Interviewer: The target is a bacterial nucleotidyl transferase of the AbiEii/AbiGii toxin family, or possibly one domain of it.

Its sequence is: MDIVFGVENEFYLTGGTCLSRFYHEKRYSDDLDFFTNDSLRFSFAVKNIKRELLKRFVVTPEIEAKDFIRFRVEHHLQVDFVNDRTPRFKDVVIRKNGYIIDNVENILANKLTAVIGRDNPKDVFDIYLICRFYSFDWGEIVDAASNKAVFALEDLVVKLKSFPVSLFDKIEITDPHFLDGFNAALEKIIDEIVKKEYHRPIYLNR

The starting design is a 70-residue minibinder: MGGAERKEFEKYIRPLFKEKFGDVVYKMRFIGSSTEEIIDALRQLKNAYLQAYGVNVEADLQKLKKEAFG

Where does it sit?

Designer: Its first helix lies across target strands bearing Asp33, Phe68, Arg70 and Asp80, and reaches a helical region around Thr113 and Arg118. Its second helix rests by target Glu62 and Ile63. All structures and binding effects here are computed by a model, not measured.

Interviewer: What happens with Lys20Leu and Phe30Val, in the binder's first helix?

Designer: This mutant ranks worse than the start. Leucine gives up Lys20's salt bridge to target Asp31 and hydrogen bond to Gln78, while valine loses most of Phe30's packing against target Asp84 and Lys148. Either loss could be responsible.

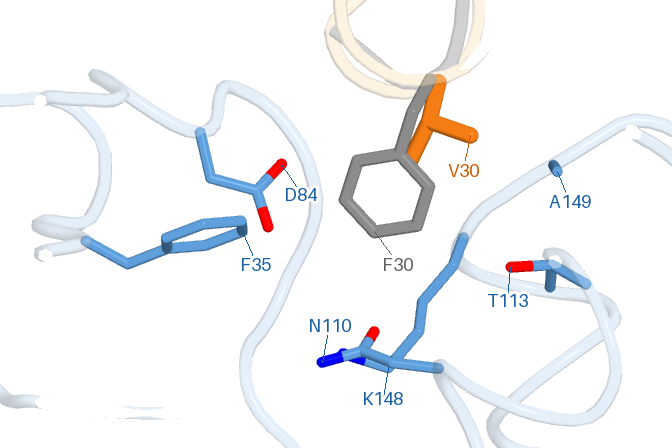
Phe30Val near target Asp84 and Lys148, with the old side chain gray, the new one orange and target residues blue. Dashes in these pictures mark polar contacts in a single prediction; the description keeps to bonds found in a majority of the models.

Interviewer: And Tyr26Lys with Phe30Ser?

Designer: The pair is predicted to weaken binding. Tyr26 hydrogen-bonds to target Thr113 and the Asn110 backbone; lysine drops those bonds and brings a positive charge near target Arg118. Serine at 30 only grazes the target.

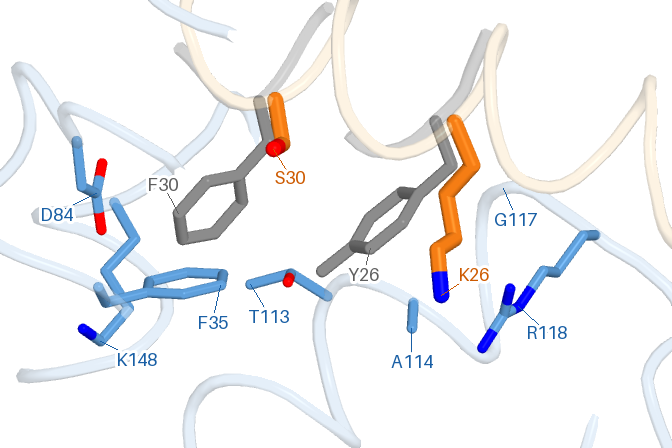
Tyr26Lys and Phe30Ser beside target Asp84, Thr113 and Arg118.

Interviewer: What about Pro15Ala, Gly22Ala, Tyr26Trp and Phe30Met?

Designer: That mutant ranks better and becomes the running best. Ala22 rests against target Arg118, which glycine hardly reaches. Trp26 covers target Asn110, Thr113, Ala114, Gly117 and Arg118, keeping a hydrogen bond to Thr113, and Met30 meets target Phe35. Position 15 has no lasting contact, but alanine generally suits a helix better than proline or glycine. No single replacement can be given the credit.

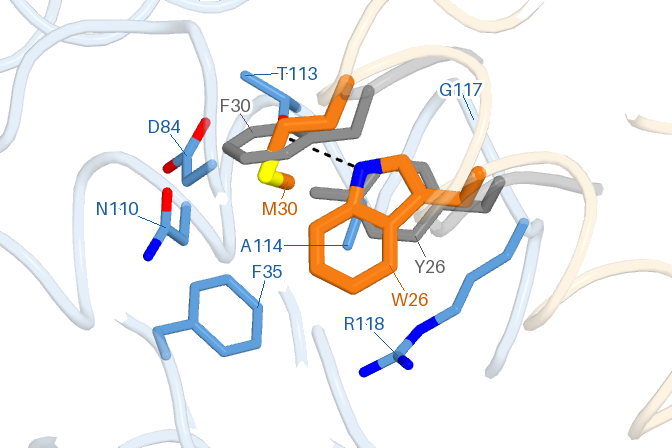
Tyr26Trp and Phe30Met with target Phe35, Thr113 and Arg118.

Interviewer: With those carried forward, how do Glu19Asp and Asp23Trp fare?

Designer: They rank far worse. The shorter Asp19 loses the salt bridge to target Lys122. Trp23 leans on target Arg118 but cannot replace Asp23's salt bridges to that residue and Arg70. Lost charge pairing is the likely cost.

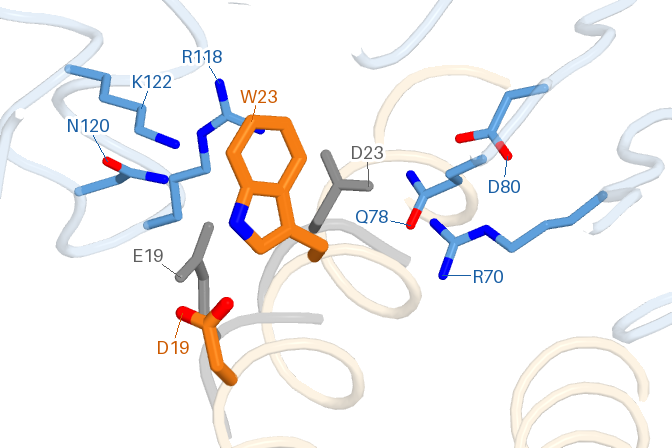
Asp23Trp and Glu19Asp near target Arg70, Arg118 and Lys122.

Interviewer: Suppose both helices change, with Asp23Met, Val24Leu, Gln44Lys and Leu45Val?

Designer: That is predicted to destabilize the complex greatly. Leu24 keeps valine's contacts with target Ile63 and Phe68, but neutral Met23 forms no salt bridges. In the second helix, positions 44 and 45 lose their close fit against target Ile63, and Gln44's hydrogen bond to the target's Glu64 backbone disappears.

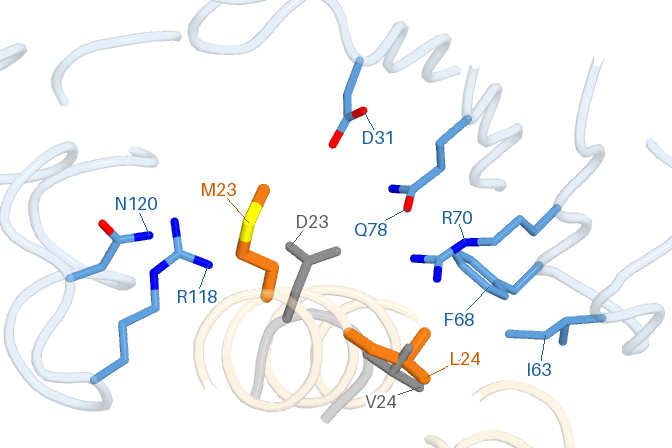
Asp23Met and Val24Leu among target Ile63, Phe68, Arg70 and Arg118.

Interviewer: What comes of Glu19Pro, Asp23Tyr, Met30Ile and Ile31His?

Designer: The mutant ranks far worse, and its placement is too uncertain to read contacts from. It removes the acids that pair with target Lys122, Arg70 and Arg118, and puts proline in a helix; either might contribute.

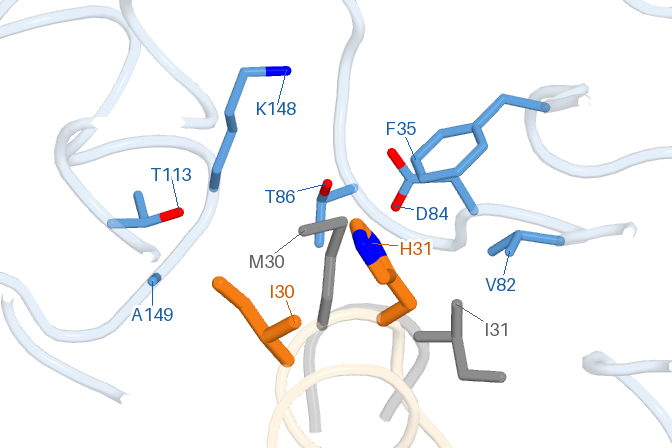
Ile31His and Met30Ile with target Phe35, Val82 and Asp84.

Interviewer: And Trp26Arg, Lys27Arg, Met30Lys and Ile31Val?

Designer: Binding is predicted to weaken sharply. Arg27 preserves the salt bridges to target Asp33 and Asp80, Val31 still touches target Asp67, and Lys30 gains a salt bridge to target Asp84. Arg26, however, trades tryptophan's broad packing for contact with the similarly charged target Arg118, making it a plausible cause.

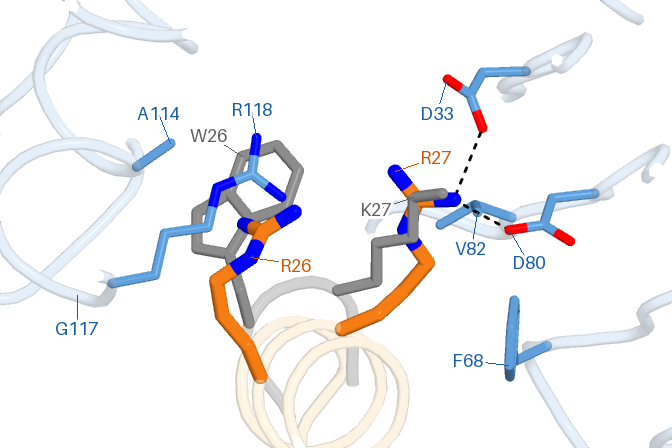
Lys27Arg and Trp26Arg near target Asp33, Asp80 and Arg118.

Interviewer: How about Lys27Gln, Met30His, Ile31Glu and Ala41Leu?

Designer: They rank far below the running best, with no reliable bound arrangement. Glutamine lacks the charge Lys27 offers target Asp33 and Asp80, and Glu31 puts an acid where isoleucine touches target Asp67. A charge mismatch is possible, though only inferred.

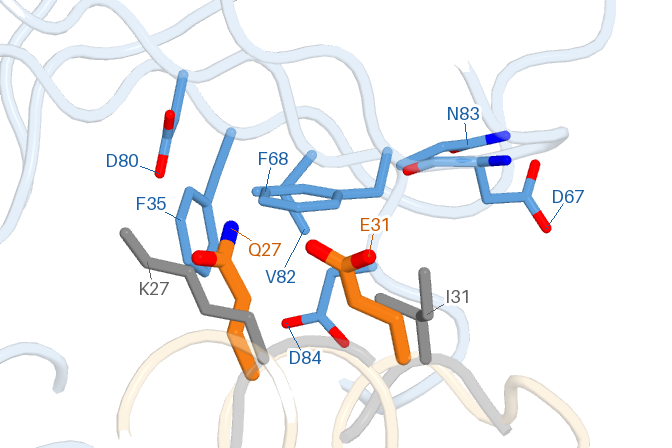
Lys27Gln and Ile31Glu laid onto the earlier design's pose, near target Asp67, Asp80 and Asp84.

Interviewer: What do Ala22Glu and Met30Tyr do?

Designer: They are predicted to destabilize the complex. Tyr30 keeps contact with target Phe35 and adds hydrogen bonds to Asp84, Asn110 and Lys148. Glu22 exchanges packing against target Arg118 for a hydrogen bond to the Asp119 backbone. These contacts don't readily explain the result: a richer network need not rank better.

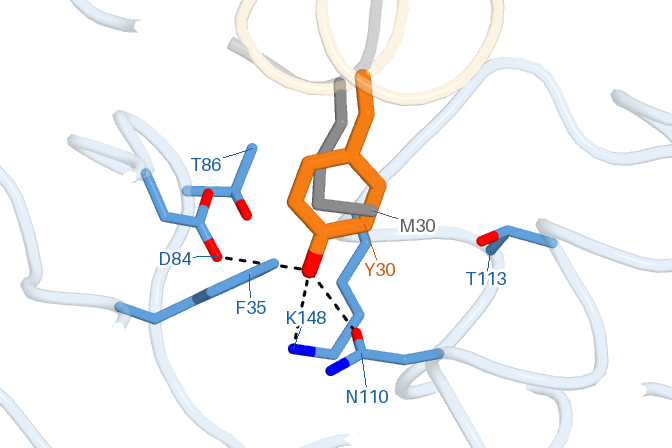
Met30Tyr among target Phe35, Asp84, Asn110 and Lys148.

Interviewer: And Lys27Arg with Ala41Lys?

Designer: This mutant ranks far worse. Arg27 still pairs with target Asp33 and Asp80, while Lys41 lies along target Ile63, Glu64 and Ala65, where alanine only brushes Ile63. The contacts give no clear reason, and neither replacement is seen alone.

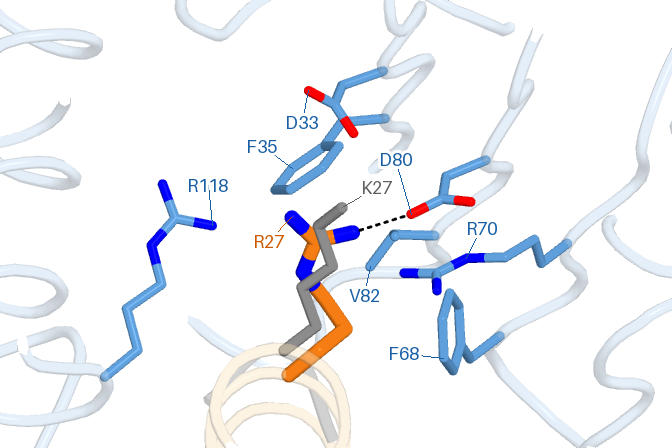
Lys27Arg with target Asp33, Phe35, Phe68 and Asp80.

Interviewer: What is the prediction for Asp23Val, Val24Asn, Trp26Arg and Leu45Lys?

Designer: A large destabilization of the complex is predicted, and the binder cannot be placed with confidence. Asp23's charge is gone, and hydrophobic residues at 24, 26 and 45 turn polar or charged, probably undermining salt bridges and packing together.

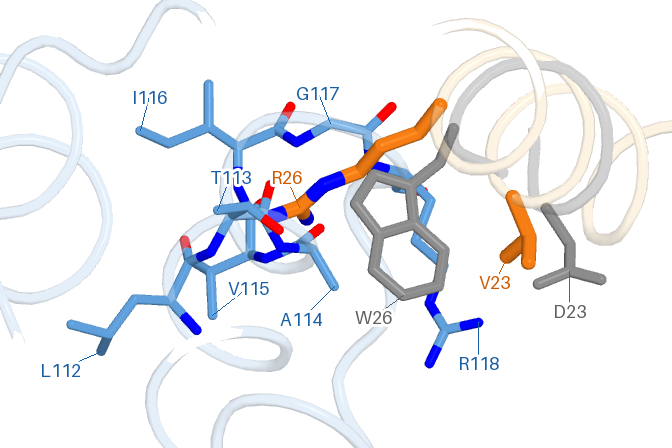
Trp26Arg and Asp23Val superimposed on the earlier design's pose, beside target Thr113, Ala114 and Arg118.

Interviewer: How does Glu19His with Asp23Lys compare?

Designer: It ranks far worse. Lys23 finds a salt bridge to target Asp31, but those to target Arg70 and Arg118 vanish, and His19 does not pair with target Lys122. The new pairing apparently cannot make up for leaving this basic patch unmatched.

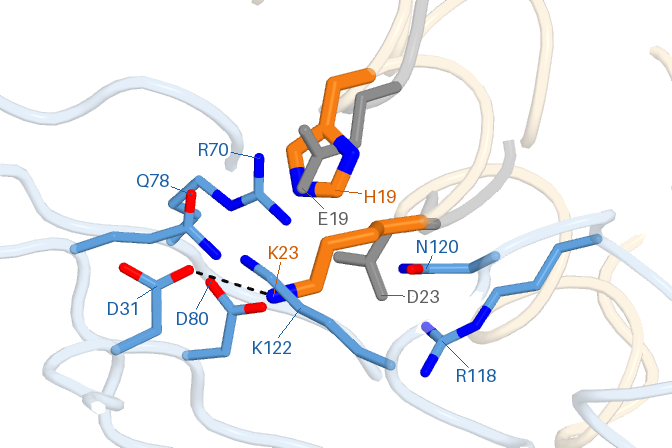
Asp23Lys and Glu19His near target Asp31, Arg70, Arg118 and Lys122.

Interviewer: What about Glu19Ala, Lys20Ile, Met30Glu and Ala41Gly?

Designer: They are predicted to weaken binding greatly. Positions 19 and 20 lose their salt bridges to target Lys122 and Asp31. Glu30 leaves target Phe35 and hydrogen-bonds to Thr113, while position 41 remains marginal. The missing charges may matter, as may a flexible glycine in the second helix.

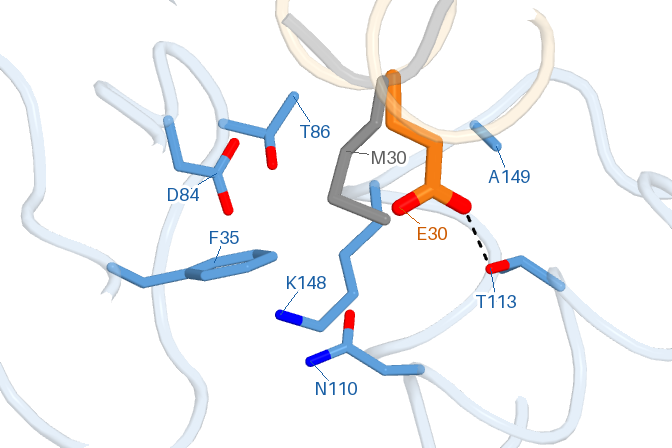
Met30Glu with target Phe35, Thr113 and Ala149.

Interviewer: And Lys20Phe, Lys27Gln, Gln44His and Ala48Ser?

Designer: That combination ranks far worse and yields no dependable pose. It removes the lysines facing target Asp31, Asp33 and Asp80, a likely cost, but also alters residues lying against target Glu62 and Ile63.

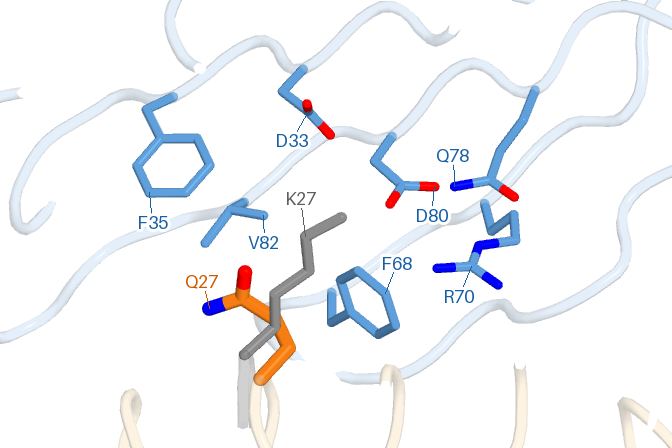
Lys27Gln beside target Asp33, Phe68 and Asp80.

Interviewer: What happens with Ile38Gln in the second helix and Val57Leu in a loop?

Designer: They are predicted to strengthen binding, and this mutant becomes the running best. Neither position holds a contact with the target, before or after. Elsewhere, binder Met30 gains a backbone-to-backbone hydrogen bond with target Arg85, and binder Trp26 loses its packing against target Thr113. An indirect effect on the binder's fold is possible, but the contacts don't establish it.

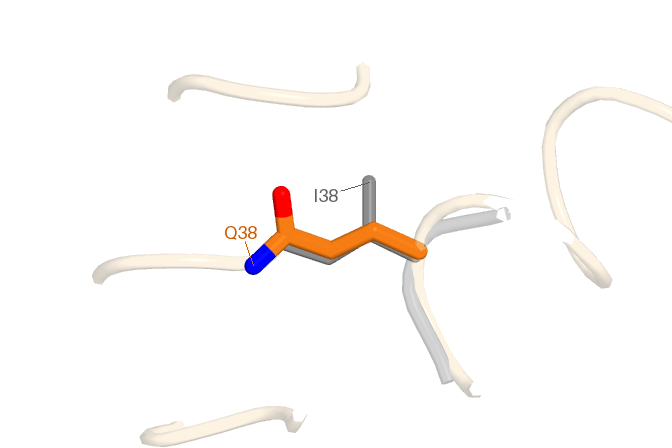
Ile38Gln, with no target residue close enough to be drawn.

Interviewer: On that background, what of Ala15Glu, Ala22Gly, Trp26Tyr and Met30Arg?

Designer: The mutant ranks about the same, so the running best stays. Glu15 remains off the interface, and Gly22 loses most contact with target Arg118. Tyr26 hydrogen-bonds to target Thr113 and the Asn110 backbone, while Arg30 trades target Phe35 for a salt bridge to Asp84. Either aromatic seems acceptable at 26, although gains and losses could be cancelling.

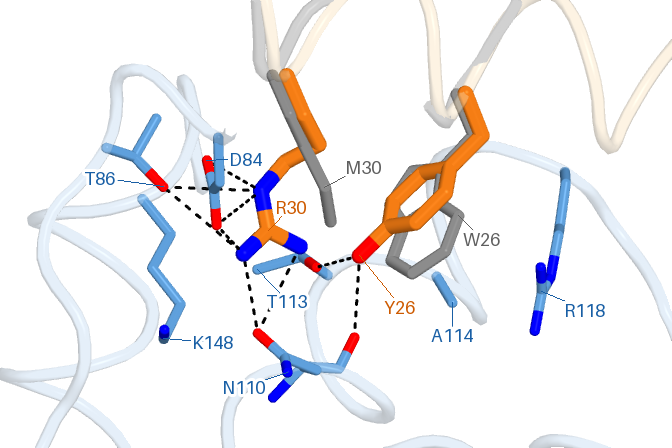
Met30Arg and Trp26Tyr near target Asp84, Asn110 and Thr113.

Interviewer: How do Val24Asp and Tyr49Arg fare?

Designer: They are predicted to destabilize the complex severely, leaving its geometry uncertain. Val24 sits against target Ile63 and Phe68, where burying a charge would probably be costly. Tyr49 only skims target Glu62 and Arg72, but its replacement may contribute too.

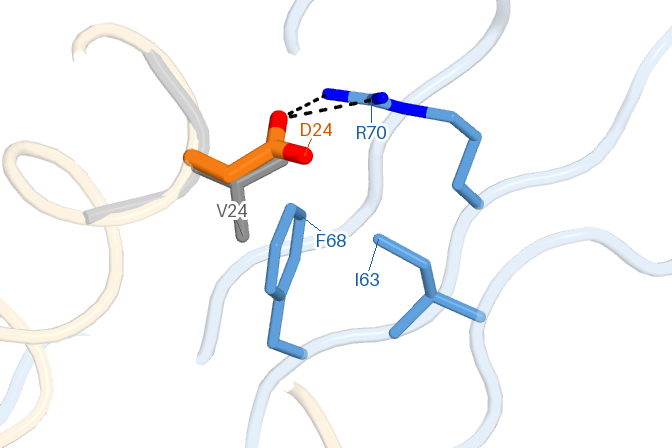
Val24Asp with target Ile63, Phe68 and Arg70.

Interviewer: And Asp23Glu, Val24Met, Lys27Asn and Tyr49Asn?

Designer: This mutant ranks far worse, without a trustworthy placement. Glu23 keeps its charge but is longer, Met24 is larger than valine, and Asn27 cannot form salt bridges with target Asp33 and Asp80. Their effects cannot be separated.

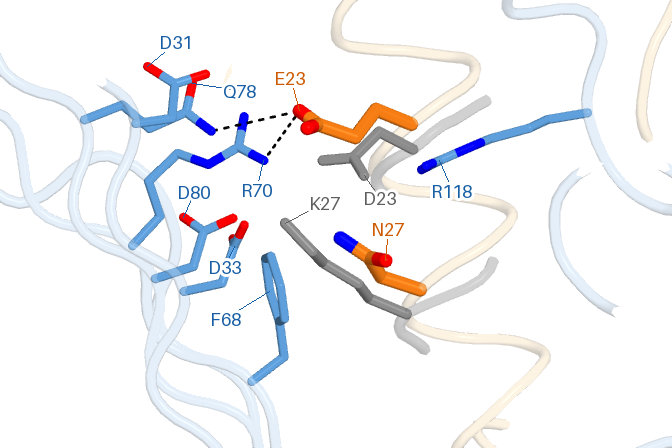
Lys27Asn and Asp23Glu among target Asp33, Arg70, Asp80 and Arg118.

Interviewer: Which design is best overall?

Designer: The one carrying Pro15Ala, Gly22Ala, Tyr26Trp, Phe30Met, Ile38Gln and Val57Leu. It ranks far better than the start, and its interface is predicted with confidence.

Its sequence is: MGGAERKEFEKYIRALFKEKFADVVWKMRMIGSSTEEQIDALRQLKNAYLQAYGVNLEADLQKLKKEAFG

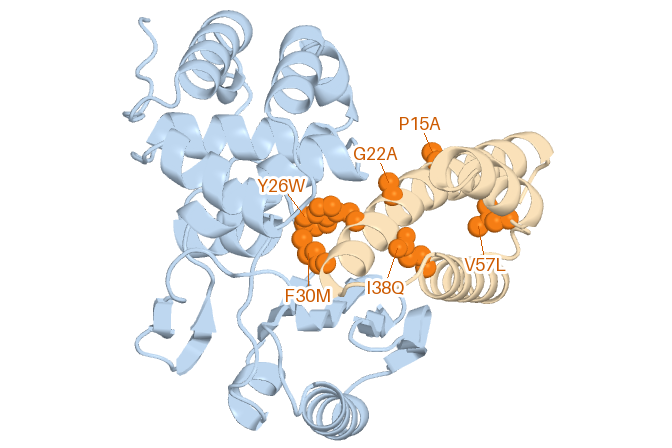
The whole final complex, with the target pale blue, the binder pale orange and side chains that differ from the start as orange spheres.

Interviewer: So what does this target want from a binder?

Designer: The predictions favor a first helix that matches the site's mixed charges. Binder Glu19 pairs with target Lys122, and binder Asp23 with target Arg70 and Arg118. Binder Lys20 meets target Asp31, and binder Lys27 meets target Asp33 and Asp80. Every mutant altering 19, 23 or 27 ranks far worse, though always alongside other replacements.

They also favor a compact hydrophobic residue at binder position 24 against target Ile63 and Phe68, and an aromatic at 26 that can hydrogen-bond to target Thr113. Alanine fits at 22, and binder Gln44 and Leu45 hold the second helix against target Ile63. Position 30 looks more adaptable, with methionine or arginine in the best-ranked designs, and positions away from the interface are worth exploring.

The predictions argue against removing or reversing the paired charges, putting a positive residue at 26 beside target Arg118, or making 24 polar. Even replacements that keep the charge at 19, 23 or 27 deserve caution.